Side-chain edits in a nanobody designed against a bacterial NTF2 family protein

The target, a bacterial protein of the nuclear transport factor 2 family: MTQAEGTQPLDELIEAVHWYFDALYEGDAELFAKVMHPRVRLFSATDEPMVELDLPTYMDIVRNRPSPASRNDPRHDRVLSIEVATPTTAHVRVQDAVLPKMFTDDLTFLRVDGQWKIVSKVWHYVLAEPGAPKV

The starting nanobody (VHH): QVQLQESGGGLVQAGGSLRLSCAASGRIESIVNMGWFRQAPGKEREFVAAILWDGEGTNYADSVKGRFTISRDNAKNTVYLQMNSLKPEDTAVYYCAALLFPGRRSIEKYWGQGTQVTVSS

Predicted structure:
Amino acid sequence: MTQAEGTQPLDELIEAVHWYFDALYEGDAELFAKVMHPRVRLFSATDEPMVELDLPTYMDIVRNRPSPASRNDPRHDRVLSIEVATPTTAHVRVQDAVLPKMFTDDLTFLRVDGQWKIVSKVWHYVLAEPGAPKV
Amino acid sequence: QVQLQESGGGLVQAGGSLRLSCAASGRIESIVNMGWFRQAPGKEREFVAAILWDGEGTNYADSVKGRFTISRDNAKNTVYLQMNSLKPEDTAVYYCAALLFPGRRSIEKYWGQGTQVTVSS
């Protein structure tokens, strides 16, 4: 039995979130496509008008911008909270960065075909303060 | 290279309580969550509880919800399992586990040596 070998829903969700962070940092659109559901919707009201993206549009944005890795940016990845509410639903709040933007992302996951997939990303960003130390 | 040291096991009567501790040492900076598993004689190791190391998040096996509480003290690099309303079926060796992301796409899981919990009627 594989659950007795140390696998549990929190570990699986953290792994999916770690792949999300790596995809963002490296600018890896194909890795994003593996962790996001094909019908994912992405929203933000930081700017007006409100941003709404589907997966193909988001992947194009990621492909066409300099990645944090290409700039040798420090990683700002942080999981703020995880809730595994049911066998198929979870919510994760994270922080991450594509400098100068510092993001707080609300990620809603479904478990589909044995894998956790992001079906909604809702974010707000603030701009990094001038002169902040690189860490 | 993380070392995990459990303590707090022992013999207790049904209905009683125990508190397990697990201290982490070594390269602890990469720990992302910690938790507890248990293995009873003749059974496979099973999940008990887990806690997110830096942030908010816990998860419990259904068999222990409402009776066990996982907590952490990051200043001491220690996770705790408060076990209340203990039953004979809670008898097992309890193992501390840590999940680490030390580098890109690198996932490591470390285990303690285990501590025996025996619940008598």
């Amino acid at each position: 039995m594989t659950q007795a070998e140390g696998t549990q829903p929190l570990d699986e969700l953290i792994e999916a979130v770690h792949w999300y962070f790596d995809a963002l940092y490296e600018g890896d659109a194909e890795l994003f496509a593996k962790v996001m559901h094909p019908r994912v919707r992405l929203f933000s009201a930081t700017d007006e008008p409100m941003v709404e993206l589907d997966l193909p549009t988001y992947m194009d944005i990621v492909r066409n911008r300099p990645s944090p890795a290409s700039r040798n940016d420090p990683r700002h990845d942080r999981v703020l909270s995880i809730e595994v509410a049911t066998p198929t639903t979870a919510h994760v709040r994270v922080q991450d960065a594509v400098l100068p933007k510092m993001f707080t992302d609300d990620l809603t996951f479904l478990r589909v075909d044995g894998q956790w997939k992001i079906v909604s990303k809702v974010w707000h960003y603030v701009l990094a303060e001038p002169g902040a130390p690189k860490v | 290279q993380v070392q995990l040291q459990e303590s707090g096991g022992g013999l207790v009567q049904a209905g009683g309580s125990l508190r397990l501790s697990c201290a982490a040492s070594g390269r602890i900076e990469s720990i992302v969550n910690m938790g507890w598993f248990r293995q009873a004689p003749g059974k496979e190791r099973e999940f008990v509880a887990a806690i997110l190391w830096d942030g908010e998040g816990t998860n419990y096996a259904d068999s222990v919800k409402g009776r066990f509480t996982i907590s952490r003290d990051n200043a001491k690099n220690t996770v705790y399992l408060q076990m209340n309303s203990l039953k004979p079926e809670d008898t097992a060796v309890y193992y501390c586990a840590a999940l680490l992301f030390p580098g890109r796409r690198s996932i490591e899981k470390y285990w303690g040596q285990g501590t025996q919990v025996t619940v008598s009627s």

The site takes in the target's N-terminal loop around G6 and Q8, the helix that follows it (including L10, D11, I14, E15 and H18), and a neighbouring strand running through V79 to I82. All structures and outcomes here are computed predictions, not experimental measurements. Residues are numbered straight along each chain, without an antibody numbering scheme.

In the starting model, the nanobody's CDR2 lies against the strand, where its E56 makes backbone-to-backbone hydrogen bonds with the target's L80 and I82. CDR1 meets the target's I14, and CDR3 runs along the helix. The framework takes part too, with the nanobody's F37, F47 and W111 resting against the N-terminal loop. Each mutant is made from the running best and compared with it, beginning with the starting design.

G55I, in CDR2, ranks lower than the starting design. The glycine only brushes the target's V79 and L80, and the isoleucine version yields no reliable model of the complex. Glycine can adopt backbone angles that a branched residue cannot, so the edit may distort the loop right beside the backbone pairing made by the nanobody's E56.

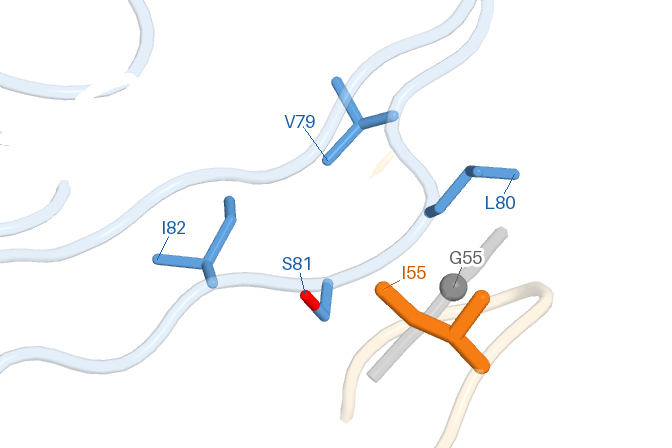
G55I beside the target's V79, L80, S81 and I82, with the old side chain in gray, the new one in orange and target residues in blue. Only one of the repeated predictions is pictured each time, with dashes for its possible hydrogen bonds; some don't hold up in repeat predictions, and the text doesn't count them.

The CDR3 edit L99N also ranks lower. The leucine lies against the target's D11, and with asparagine the nanobody cannot be placed with confidence. An amide could in principle hydrogen bond to an aspartate, but the result suggests that leucine's shape and nonpolar surface are worth more here.

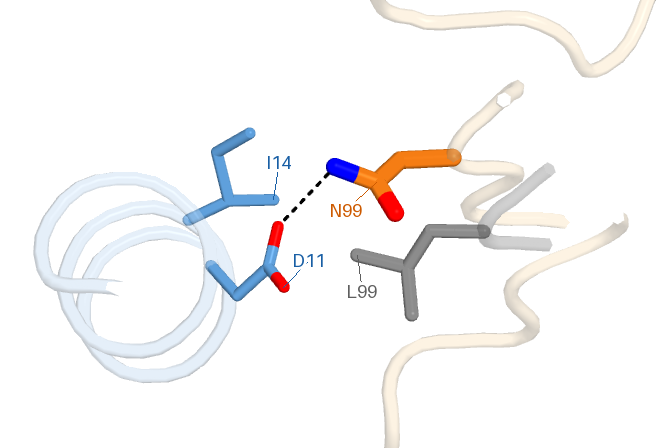
L99N with the target's D11 and I14.

With L99K, the mutant again ranks below the running best. Lysine offers a charge opposite to that of the target's D11, yet no dependable binding geometry emerges. D11 already has a salt bridge with the nanobody's K109, so another positive charge may add little while giving up the leucine's fit.

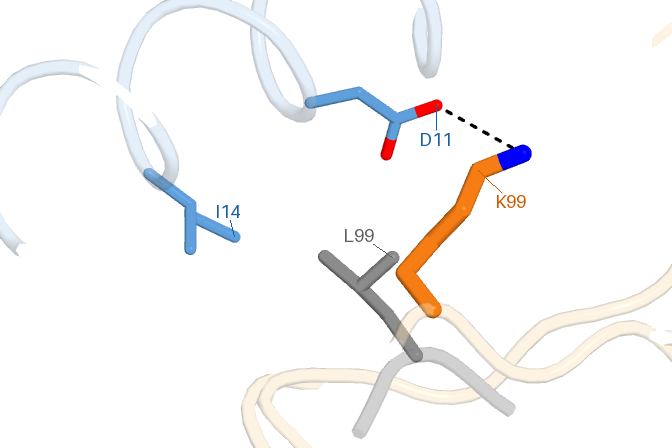
L99K shown near D11 and I14 of the target.

Further along CDR3, R105L ranks lower. The arginine makes only glancing contact with the target's D22 and L31, and the leucine mutant's placement is uncertain. So slight a contact does not explain the drop, though a positive charge may be generally helpful near this acidic surface.

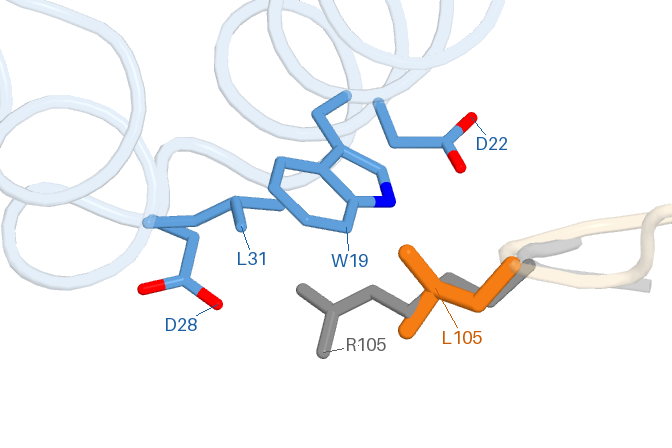
R105L with target residues W19, D22, D28 and L31.

K109R keeps a positive charge near the end of CDR3 and ranks lower. Besides its salt bridge with the target's D11, the lysine donates a hydrogen bond to the backbone of the target's G6, linking helix and loop. Arginine gives no trustworthy pose. Its broad, flat guanidinium group may not fit where lysine's compact amine reaches both partners.

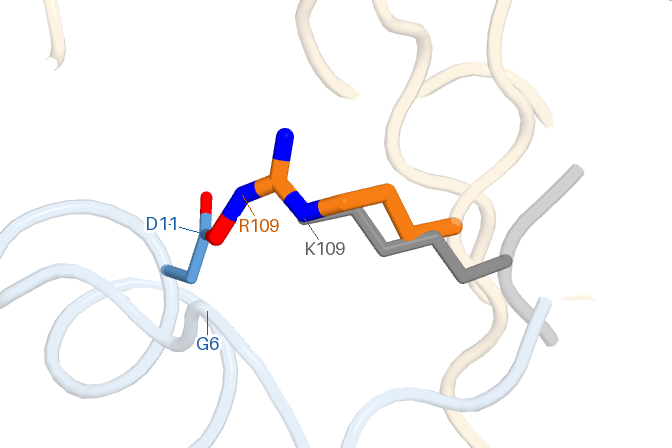
K109R next to the target's G6 and D11.

R104G, another CDR3 edit, produces a lower-ranking mutant. The arginine lies against the target's E26 and forms a salt bridge with it, whereas the glycine version has no well-defined position on the target. The edit removes a charge and a long side chain while also loosening the backbone, and this comparison cannot separate those effects.

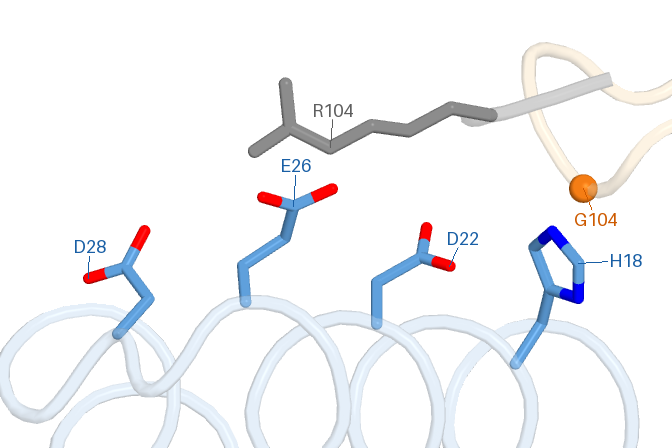
R104G laid onto the earlier design's pose, with the target's H18, D22, E26 and D28.

In CDR1, N33I ranks higher and becomes the running best. The asparagine hydrogen bonds to the target's D11 and touches I14. Isoleucine gives up the hydrogen bond but sits against both L10 and I14, and the nanobody's N59 also comes into contact with L10. These two target residues lie about a helical turn apart and form a nonpolar patch. Covering it is probably worth more than the lost bond, especially as D11 has another partner in the nanobody's K109.

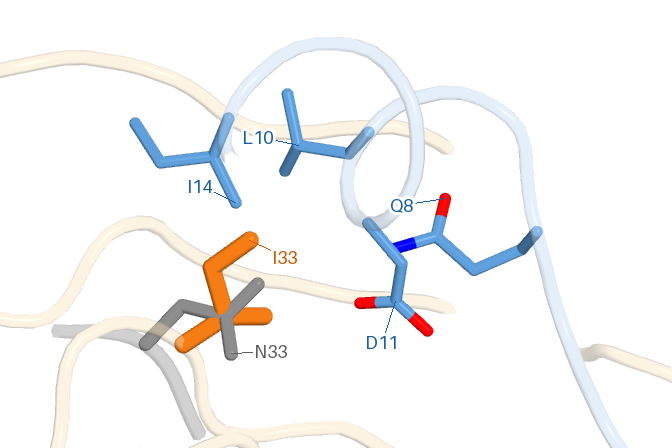
N33I among the target's Q8, L10, D11 and I14.

K109H, made on the N33I design, ranks far lower. The modelled complex becomes too uncertain to read contacts from. Histidine is shorter than lysine and mostly uncharged at neutral pH, so it is poorly equipped to link the target's D11 and the G6 backbone. Together with the arginine result, this suggests a need for lysine's particular combination of reach, charge and shape.

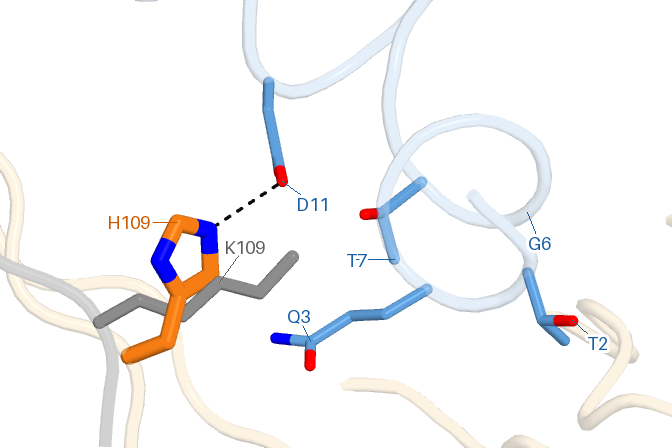
K109H with T2, Q3, G6, T7 and D11 of the target.

Lengthening an acidic side chain in CDR2 with D54E gives a mutant that ranks higher, so the running best is now N33I+D54E. The aspartate forms a salt bridge with the target's R78, while the glutamate merely grazes V79. The nanobody's F37 also loses contact with the target's Q8, and its L52 with V79. These changes offer no explanation for the gain, although they show that the design can rank higher without the R78 salt bridge.

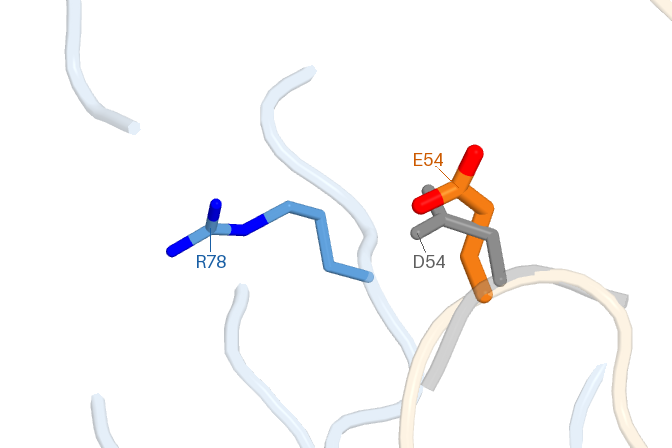
D54E and the target's R78.

A50V, at the start of CDR2, ranks far below the running best. The alanine just reaches the target's Q8 and L10, and the valine mutant gives no credible docked arrangement. Valine adds only two methyl groups, but they branch close to the backbone. A likely reading is that there is too little room here for the extra bulk.

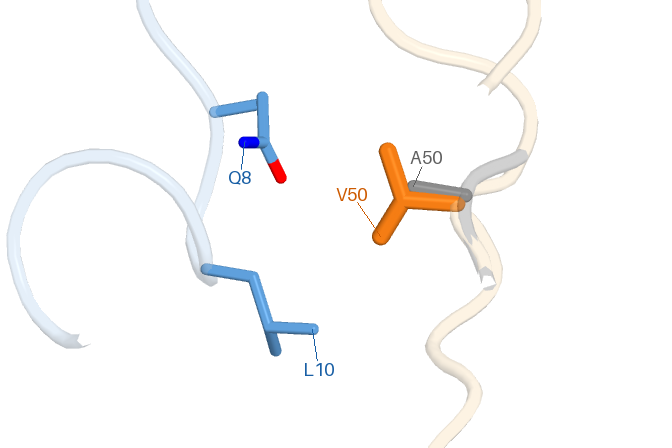
A50V near the target's Q8 and L10.

At the other end of CDR2, N59D ranks far lower as well. The asparagine hydrogen bonds to the target's Q8 and lies against L10. Aspartate has only faint contact with Q8, P9 and L10, and the nanobody's L52 regaining contact with the target's V79 does not compensate. Since the two side chains are nearly the same size, chemistry is the probable cause: aspartate lacks the amide's hydrogen bond donor and brings a negative charge toward an already acidic helix.

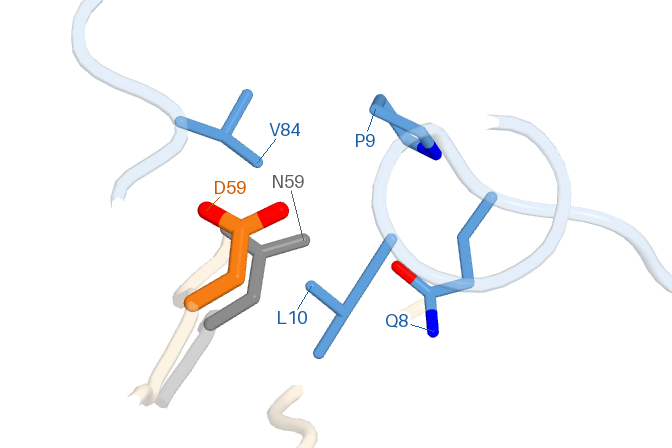
N59D with target residues Q8, P9, L10 and V84.

Putting an aromatic ring into CDR3 with L99Y leaves the mutant ranked far lower. Where leucine simply rests against the target's D11, tyrosine hydrogen bonds to it and touches I14 too, but the whole nanobody shifts. Its L52 gains contact with the target's V79 and S81, and its F101 with F21. Meanwhile its I33 comes away from the target's L10, F37 from G6 and F47 from Q8. The ring appears to make its local contacts at the expense of the wider fit. With asparagine and lysine also ranking lower, position 99 seems to suit a medium-sized nonpolar residue.

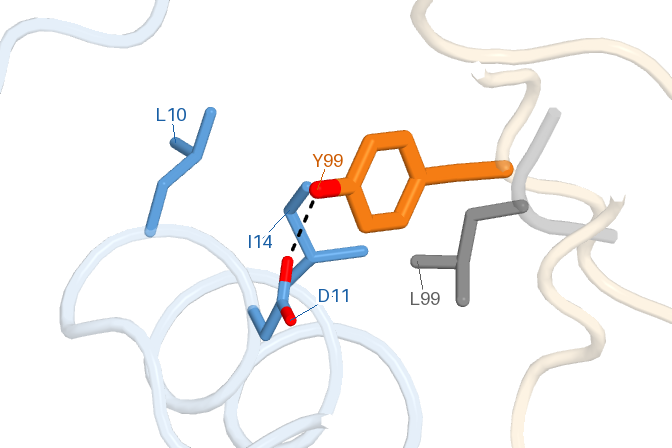
L99Y beside the target's L10, D11 and I14.

The CDR2 mutant G57P ranks much lower than the running best. The glycine lightly touches the target's L10 and I82, and with proline the prediction settles on no convincing pose. Proline restricts the backbone and has no amide hydrogen, which could upset the pairing between the nanobody's adjacent E56 and the target's strand.

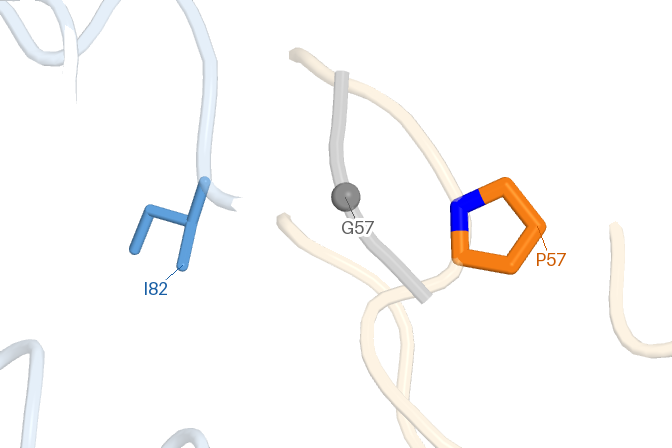
G57P superimposed on the earlier design's pose, with the target's I82.

R104K ranks about level with the running best and is not carried forward. The arginine's salt bridge with the target's E26 disappears, and the lysine does little more than skim D22. That particular bridge therefore looks dispensable. The earlier drop with glycine more plausibly reflects added loop flexibility or the loss of a long, positively charged side chain.

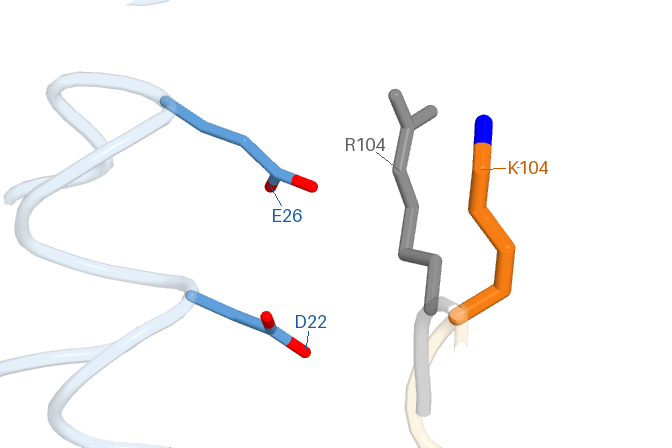
R104K with the target's D22 and E26.

Adding a hydroxyl in CDR3 with F101Y gives a higher-ranking mutant, which takes over as the running best. Phenylalanine lies against the target's I14, E15 and H18. Tyrosine sits further along the helix, against H18, W19 and D22, and hydrogen bonds to D22. The nanobody's L52 gains contact with the target's L10 and its R105 with W19, while the salt bridge from R104 to the target's E26 is lost. Tyrosine probably suits this spot because it keeps an aromatic surface for H18 and W19 while offering a donor to the acid beside them.

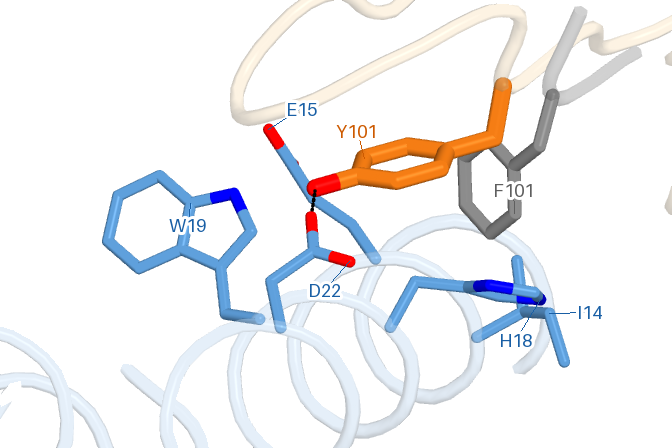
F101Y along the target's I14, E15, H18, W19 and D22.

The best design overall is N33I+D54E+F101Y, which ranks far higher than the start and has a confidently predicted interface: QVQLQESGGGLVQAGGSLRLSCAASGRIESIVIMGWFRQAPGKEREFVAAILWEGEGTNYADSVKGRFTISRDNAKNTVYLQMNSLKPEDTAVYYCAALLYPGRRSIEKYWGQGTQVTVSS

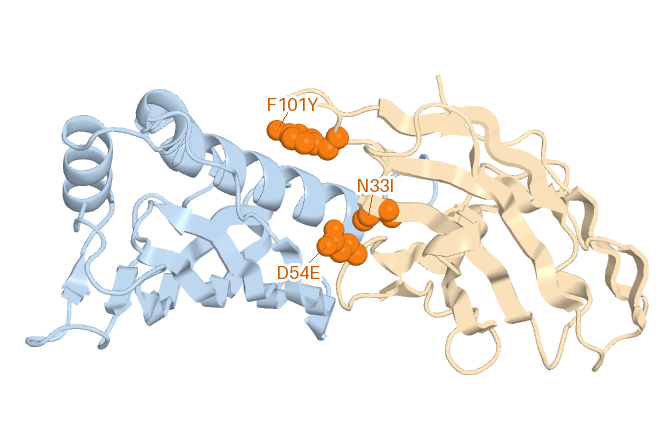
The whole final complex, with the target in pale blue, the nanobody in pale orange and the side chains that differ from the start as orange spheres.

For this target, the predictions favor nonpolar cover over L10 and I14, supplied by the nanobody's V32, I33 and L52, and a tyrosine at 101 that lies against the target's H18 and W19 and bonds to D22. Around the target's D11 they favor leucine at 99 and lysine at 109, which also holds the G6 backbone. The target's Q8 appears best served by a neutral amide at 59. The model also retains the nanobody's F37, F47 and W111 against the N-terminal loop, I107 against the target's E15, and the E56 backbone paired with the strand, though none of these was edited.

Elsewhere on the nanobody, the predictions favor arginine at 105, which ends up against the target's W19 and L31, either arginine or lysine at 104, and glutamate over aspartate at 54, for reasons the contacts leave open. They argue against extra bulk at 50, polar or large aromatic residues at 99, a negative charge at 59, glycine at 104, and replacing K109 or the glycines at 55 and 57. The salt bridges to the target's R78 and E26 appear expendable, and a new hydrogen bond is predicted to pay off only when the rest of the interface still fits.